# Substitutions in a minibinder against chromophore lyase CpcS/CpeS

The target is chromophore lyase CpcS/CpeS from Cyanophyceae.

Target sequence: MFWKSPKAQEALKELEKPLAIPEPAEPFVLIRRFTPADSTVTKGGIAIVGESWQIEAYDNNTQRFLTNSTDPLRKVILFEVAEPDVQECVLACQFNAKALNTEESIAVSLGVGRPRESGEMRTTSWGRGVLLTEDFQPYEARAYFKKEADAATVQISVQFESSGILQIRDIELLQAPVKSQS

Starting binder: SIDFFIQTEIDPHNPTNIIRIVRDDDGRALLHVLTDAQGRFYVREKGEWVRVSRDRLFRILEEVLQ

Backbone model:
């Protein structure tokens, strides 16, 4: 006689869900534009270069290759914004960027986080890889927001998997209503 | 069994891949799972993504959520 494992079944159902961001029903509307005059959440290791933020990571930690963790080499939180006053929306972070001196793309992520009772942040994040290019290129990362009992924080962050330099500018946070499906 | 939550991240290097971290109530990572565009599952072992069947994934979940 086999006992059911309801926690494992619940987890498996969640892991099987497709994670699609709904289509916007209308053009995106600006929530916030960021400039180098705005203070970043992470203070160290961010330089202002002209109109851009420059962020670097160096890989000196060989122990990282011996773990099962998918935590990034370096994570920088650029900005946090209170959730929009809607029940549901598509969020977008638009920016111009280029990556330098890296073997892998550098992720710019848009996340929705809520504090847990333990104080840990429960976050869902969507990343957009920034490629090595000579010039700045436009990028967009999207996320899905749905209002819950606990208020959310929208995070714009940068994640390095390896050594590299990100130059980023013209950061905008936008929202659009969700397209209904019939 | 233990309480858990799932943190979801889209793979920045391949945005059709979904990375999910199964965490306990204290936020400790119990398992790292990748799902590709075809719905195949991978678990993180020794710094590598190792493909697992759905049935094997379920047994791993039983073990880590016990």
């Amino acid at each position: 006689m086999f006992w059911k494992s309801p926690k494992a079944q619940e987890a498996l159902k969640e892991l099987e869900k497709p994670l699609a961001i709904p289509e916007p029903a209308e053009p995106f509307v600006l929530i916030r534009r960021f400039t180098p005059a705005d203070s970043t959440v992470t203070k160290g290791g961010i330089a202002i270069v002209g109109e851009s933020w420059q962020i670097e990571a160096y890989d000196n930690n060989t122990q990282r290759f011996l773990t099962n963790s998918t935590d990034p080499l370096r994570k920088v939180i650029l900005f946090e914004v209170a959730e929009p006053d809607v029940q549901e929306c598509v969020l977008a972070c638009q920016f111009n960027a280029k990556a330098l001196n890296t073997e892998e793309s550098i992720a710019v992520s848009l996340g929705v986080g809520r504090p847990r009772e333990s104080g840990e942040m429960r976050t869902t994040s969507w990343g957009r890889g920034v490629l090595l290019t000579e010039d700045f290129q436009p990028y967009e990362a999207r996320a899905y927001f749905k209002k819950e009992a606990d208020a959310a924080t929208v995070q714009i962050s940068v994640q390095f998997e390896s050594s590299g330099i990100l130059q980023i500018r013209d950061i905008e946070l936008l929202q659009a209503p969700v397209k209904s499906q019939s | 069994s233990i309480d858990f939550f799932i943190q979801t991240e889209i793979d920045p290097h391949n945005p059709t891949n979904i990375i999910r971290i199964v965490r306990d109530d204290d936020g400790r990572a119990l398992l790292h799972v990748l799902t590709d565009a075809q719905g195949r599952f991978y678990v993180r072992e020794k710094g590598e993504w190792v493909r697992v069947s759905r049935d094997r994934l379920f047994r791993i979940l039983e073990e880590v959520l016990q």

All structures and binding effects described here are computed predictions, not measurements.

## Round 1: F4D+I6L

Binder Phe4 rests against target Lys7, Glu10 and Ala11, while binder Ile6 meets Glu14 and Leu15 on the same target helix. Introducing F4D+I6L lowers predicted affinity, and the starting design stays. The variant cannot be placed reliably, so its contacts are unknown. Trading an aromatic ring for a negative charge near target Glu10 may be costly, but the two substitutions cannot be separated.

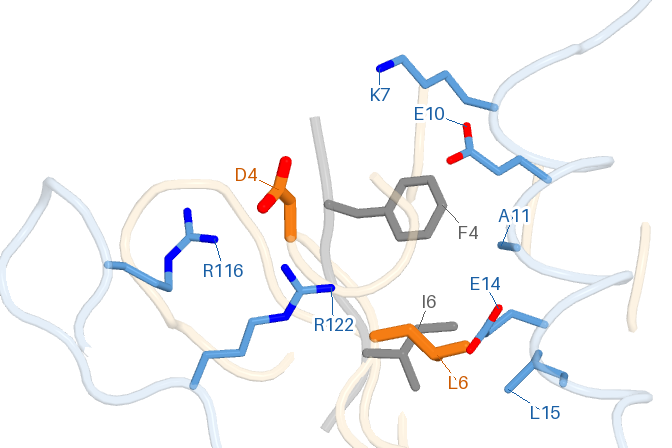
F4D+I6L laid onto the earlier pose near target Lys7, Glu10, Ala11, Glu14 and Leu15, with old side chains gray, new ones orange and target residues blue. Dashes in these pictures mark polar contacts in a single prediction; some don't hold up in repeat predictions, and the text doesn't count them.

## Round 2: R20A+R44H

Binder Arg20, on the second strand, lies against target Leu15 and hydrogen-bonds to the backbone of Leu15 and Lys17. Binder Arg44, on the fourth, touches target Thr70. The R20A+R44H variant is predicted to bind less tightly than the starting design and is dropped. Its pose is uncertain. Alanine cannot make arginine's side-chain hydrogen bonds, a plausible cost, though R44H may contribute.

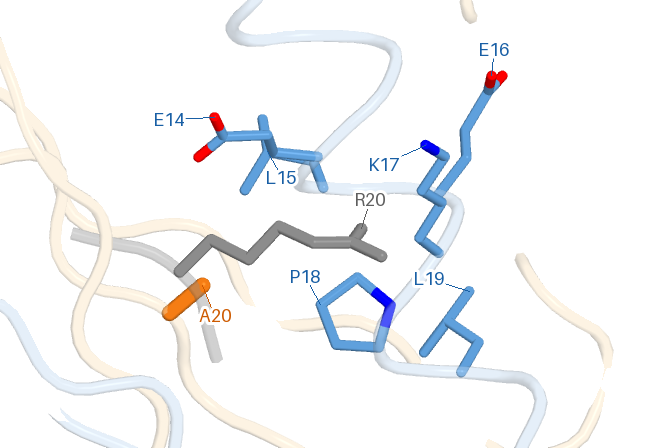
R20A beside target residues Glu14 through Leu19.

## Round 3: D24E

Binder Asp24 sits in a loop with no consistent target contact. The predicted effect of D24E is a large reduction in binding, so aspartate stays. No dependable pose emerges, and contacts do not explain the loss. The shorter side chain may help shape the binder's own loop.

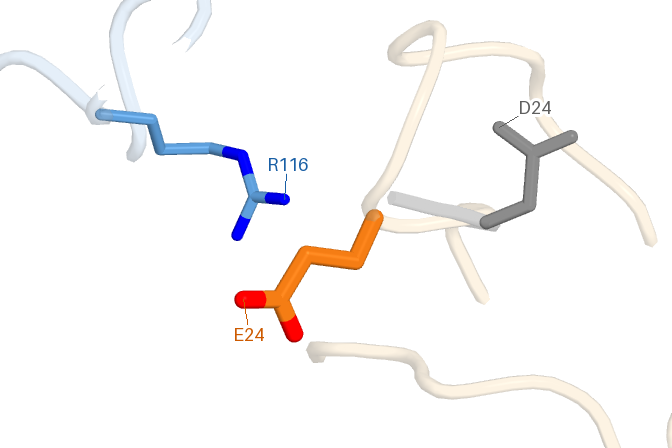
D24E laid onto the earlier pose, with target Arg116.

## Round 4: D25S+E62Q

Binder Asp25 forms a salt bridge from its loop to target Arg116. Glu62, on the binder's helix, hydrogen-bonds to target Ser5 and touches Ala8. With D25S+E62Q, modelled target engagement falls, and neither substitution is kept. Ser25 has no lasting contact, and Gln62 retains only Ala8. Either lost polar interaction could account for the decline.

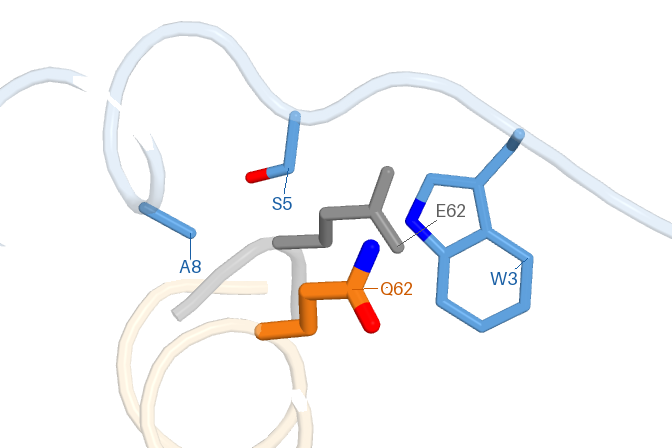
E62Q with target Trp3, Ser5 and Ala8.

## Round 5: E9Y

Binder Glu9, on the first strand, only grazes target Ser125 and Gln159. The E9Y variant is predicted to associate far more readily and becomes the best design so far.

Tyr9 lies against target Ala107, Gly129, Val130 and Leu131, and the pose shifts. Binder Thr8 switches its backbone hydrogen bond from target Ser125 to Gly129. Binder Ile10 leaves target Leu19 and meets Arg128, Pro12 gains target Thr133, and His32 loses its packing with target Thr70. The ring probably covers this nonpolar patch better than a carboxylate can, favoring a new alignment of the strands.

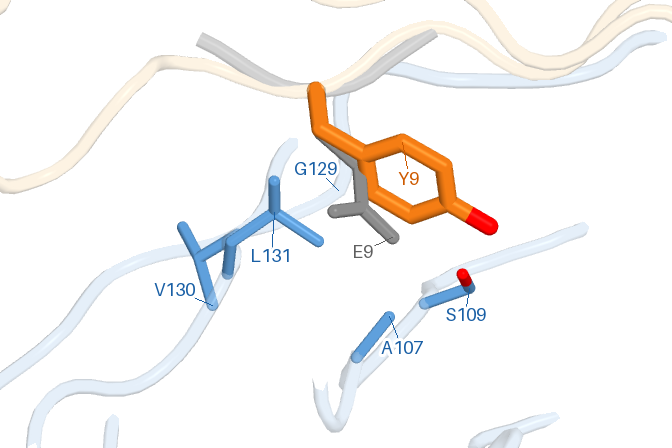
E9Y with target Ala107, Ser109, Gly129, Val130 and Leu131, the old binder laid onto the new pose.

## Round 6: A29M

Binder Ala29, in a loop, makes marginal contact with target Glu161. Introducing A29M decreases predicted affinity relative to the E9Y design, so it is set aside. Met29 does reach Glu161, but a nonpolar side chain likely gains little from covering a charged one.

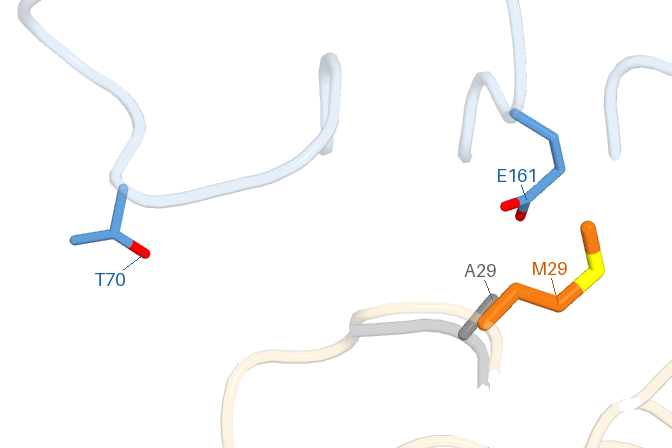
A29M with target Thr70 and Glu161.

## Round 7: Q7H

Binder Gln7, on the first strand, brushes target Ser109. The Q7H complex is computed to be less tight than that of the best design so far, and glutamine stays. His7 meets target Trp126, and binder Arg28 picks up target Pro72. These added contacts leave the loss unexplained.

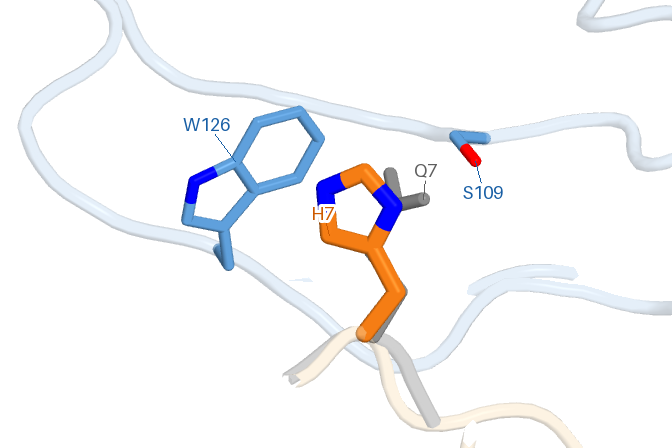
Q7H with target Ser109 and Trp126.

## Round 8: H13Y+D25L

Binder His13, in the loop after the first strand, just reaches target Thr133, and binder Asp25 still pairs with target Arg116. The predicted effect of H13Y+D25L is an improvement, and both join E9Y in the best design so far.

Tyr13 settles against Thr133, Leu25 gives up the salt bridge and only skims target Arg122, and binder Arg28 gains target Pro72. The larger ring may extend the surface covered by Tyr9, though neither substitution is tested alone. The Arg116 salt bridge appears dispensable in this pose.

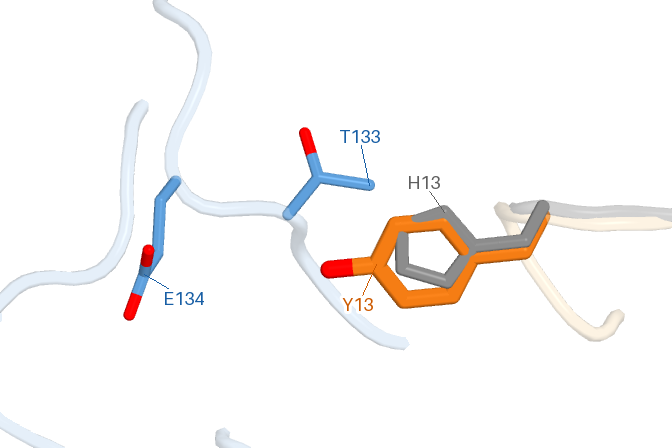
H13Y with target Thr133 and Glu134.

## Round 9: D3W+H32K

Binder Asp3, near the N-terminus, forms a salt bridge with target Lys7, and His32, on the binder's third strand, grazes target Glu161. Predicted engagement with D3W+H32K is comparable to the best design so far, which is retained. Trp3 leans on Lys7 without the charge pairing, while Lys32 touches Glu161 and forms a salt bridge with target Glu104. Binder Arg28 loses target Pro72. Gains and losses may cancel.

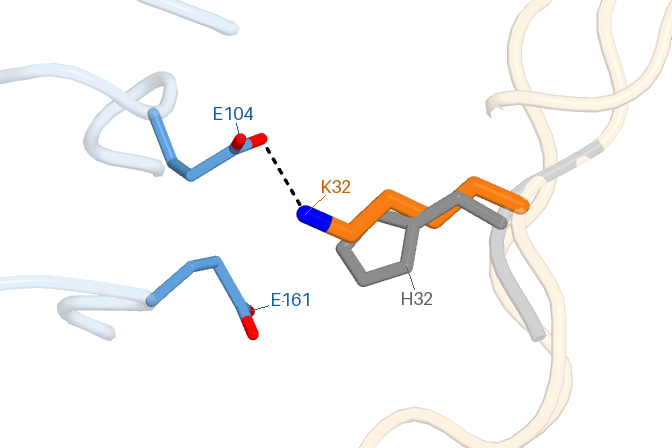
H32K with target Glu104 and Glu161.

## Round 10: F5W+L57F

Binder Phe5, on the first strand, now contacts target Trp126, and Leu57, on the binder's helix, contacts target Leu12. The F5W+L57F variant is expected to associate far less readily and is discarded.

Trp5 meets target Thr123 instead, and Phe57 spans Leu12 and Leu15. Binder Ile10, Val22 and Phe41 gain contacts with target leucines, but Gln7 loses target Trp126, Arg28 loses Pro72 and Arg54 loses Leu12. The extra bulk may disturb the fit, with neither substitution singled out.

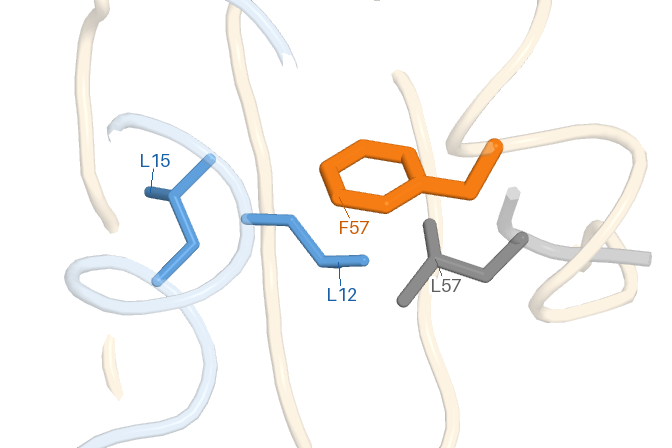
L57F with target Leu12 and Leu15.

## Round 11: F4Y

Binder Phe4 covers target Lys7, Glu10 and Ala11. Introducing F4Y leaves predicted affinity essentially unchanged, so phenylalanine stays. Tyr4 keeps Lys7 and Ala11 and hydrogen-bonds to Glu10 and the Ala11 backbone. Those bonds may merely replace bonds to water.

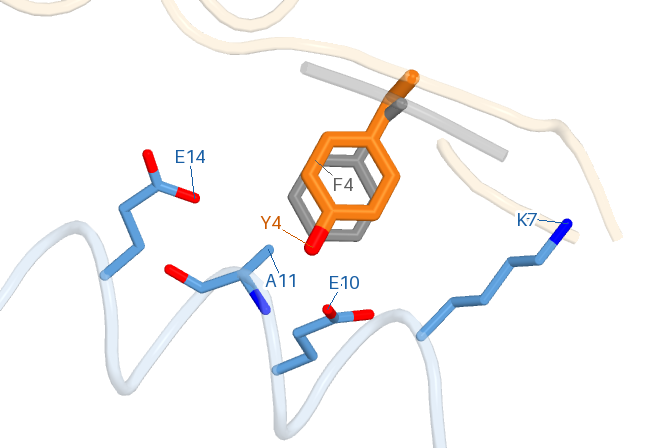
F4Y with target Lys7, Glu10, Ala11 and Glu14.

## Round 12: L61I

Leu61, on the binder's helix, nestles among target Ala8, Ala11, Leu12 and Leu15. The L61I variant is predicted to bind about as tightly as the best design so far and is not adopted. Ile61 retains only Ala8 and Leu12, and binder Phe41 loses target Leu15. The patch seems to tolerate a differently branched hydrophobic residue.

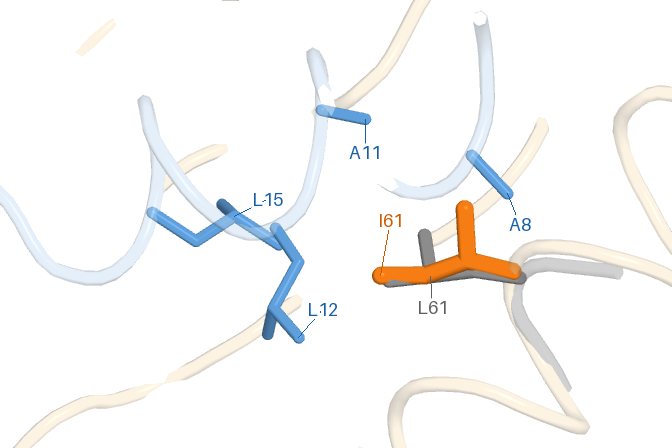
L61I with target Ala8, Ala11, Leu12 and Leu15.

## Round 13: L65F

Binder Leu65, near the end of the helix, touches target Lys7. The computed effect of L65F on binding is neutral, and leucine stays. Phe65 also reaches target Ala8 and Ala11, but binder Glu62 loses Ala8, so the ring may mostly redistribute contact.

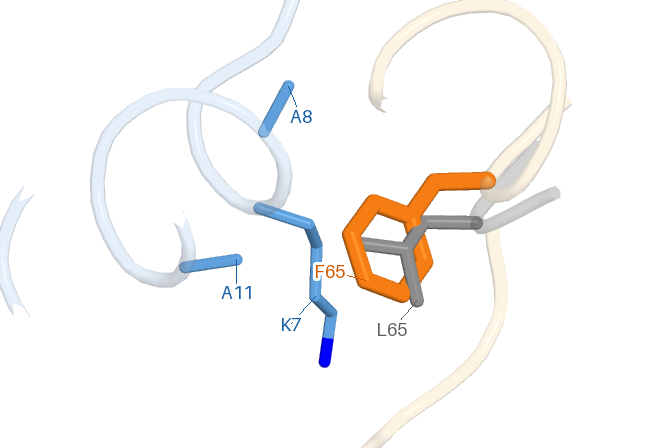
L65F with target Lys7, Ala8 and Ala11.

## Round 14: F5Y

Binder Phe5 lies against target Trp126. Modelled engagement with F5Y is about the same, and the best design so far stands. Tyr5 preserves the aromatic contact, and its hydroxyl apparently finds no partner on the target.

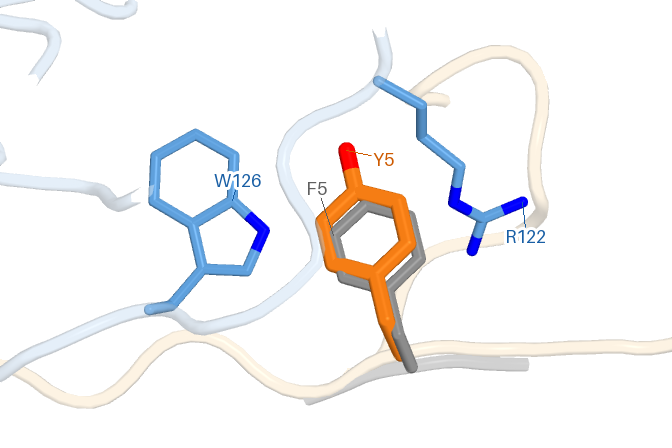
F5Y with target Arg122 and Trp126.

## Round 15: I6Y

Binder Ile6, on the first strand, sits against target Glu14 and Leu15. The I6Y variant is predicted to associate less readily, so isoleucine stays. Tyr6 keeps both contacts, touches target Ala11 and hydrogen-bonds to its backbone. However, binder Phe5 and Gln7 lose target Trp126, and binder Arg23 loses target Gln159. The ring may nudge the strand out of place.

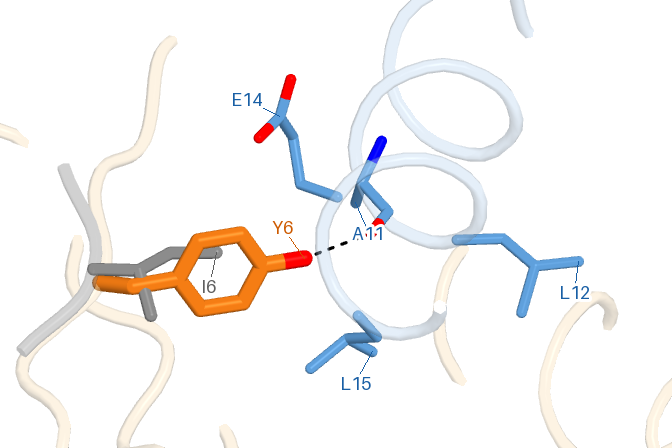
I6Y with target Ala11, Leu12, Glu14 and Leu15.

## Round 16: T8E

Binder Thr8 contacts the target through a backbone hydrogen bond to Gly129. Introducing T8E increases predicted affinity, and it is carried forward.

Glu8 keeps that bond, forms a salt bridge with target Arg128, and lies along target Leu19 while hydrogen-bonding to its backbone. Binder Ile10 gains a backbone hydrogen bond to target Leu131. Glutamate's reach and charge probably let it link the target's loop and strand, steadying the strand pairing.

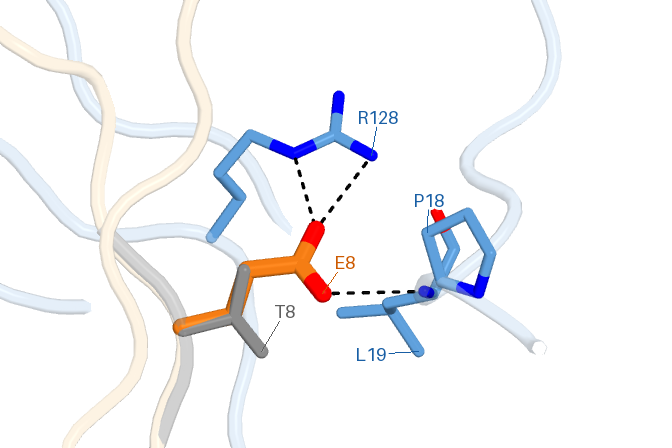
T8E with target Pro18, Leu19 and Arg128.

## The final design

The best design overall carries T8E+E9Y+H13Y+D25L. It has a confidently modelled interface and is predicted to bind far better than the starting binder.

Final binder: SIDFFIQEYIDPYNPTNIIRIVRDLDGRALLHVLTDAQGRFYVREKGEWVRVSRDRLFRILEEVLQ

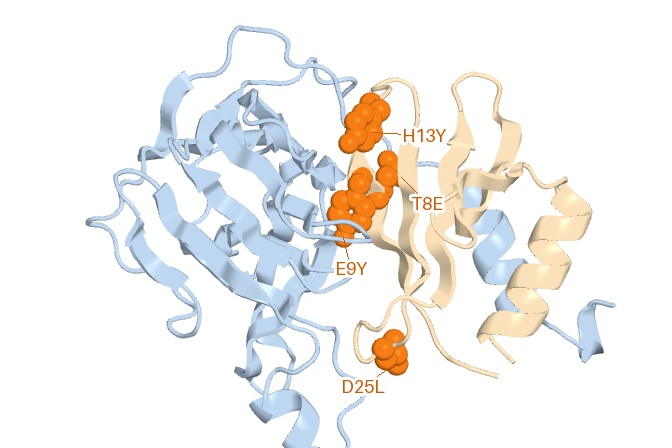
The whole final complex, with the target pale blue, the binder pale orange and side chains that differ from the start as orange spheres.

## What the target wants from a binder

The predictions favor a binder strand paired with the target's backbone at Gly129 and Leu131. Along it, they favor glutamate at binder position 8 for target Arg128, tyrosine at 9 over Ala107 and Leu131, and a hydrophobic residue at 10 against Val130. Tyr13 continues the interface to target Thr133 and Glu134, though its predicted benefit is seen only together with Leu25.

The target's helix from Lys7 to Glu16 is met mainly by hydrophobic side chains: binder Phe4, Ile6, Val33, Phe41, Leu57, Phe58, Leu61 and Leu65. Polar partners border these, with binder Asp3 at target Lys7, Arg20 at the Leu15 backbone, Arg54 at Glu16 and Glu62 at Ser5. Elsewhere, binder Arg23 and Arg44 pair with target Glu161 and Glu104. Tyrosine at binder position 4 or 5, isoleucine at 61 and phenylalanine at 65 are each tolerated without predicted gain.

The predictions disfavor tyrosine at binder position 6, histidine at 7, methionine at 29 and especially glutamate at 24. They also disfavor F4D+I6L, R20A+R44H, D25S+E62Q and, strongly, F5W+L57F, each judged only as a pair. Extra contact alone is a poor guide: the clearest predicted gains come where a side chain suits the local chemistry and the strand pairing shifts or extends with it.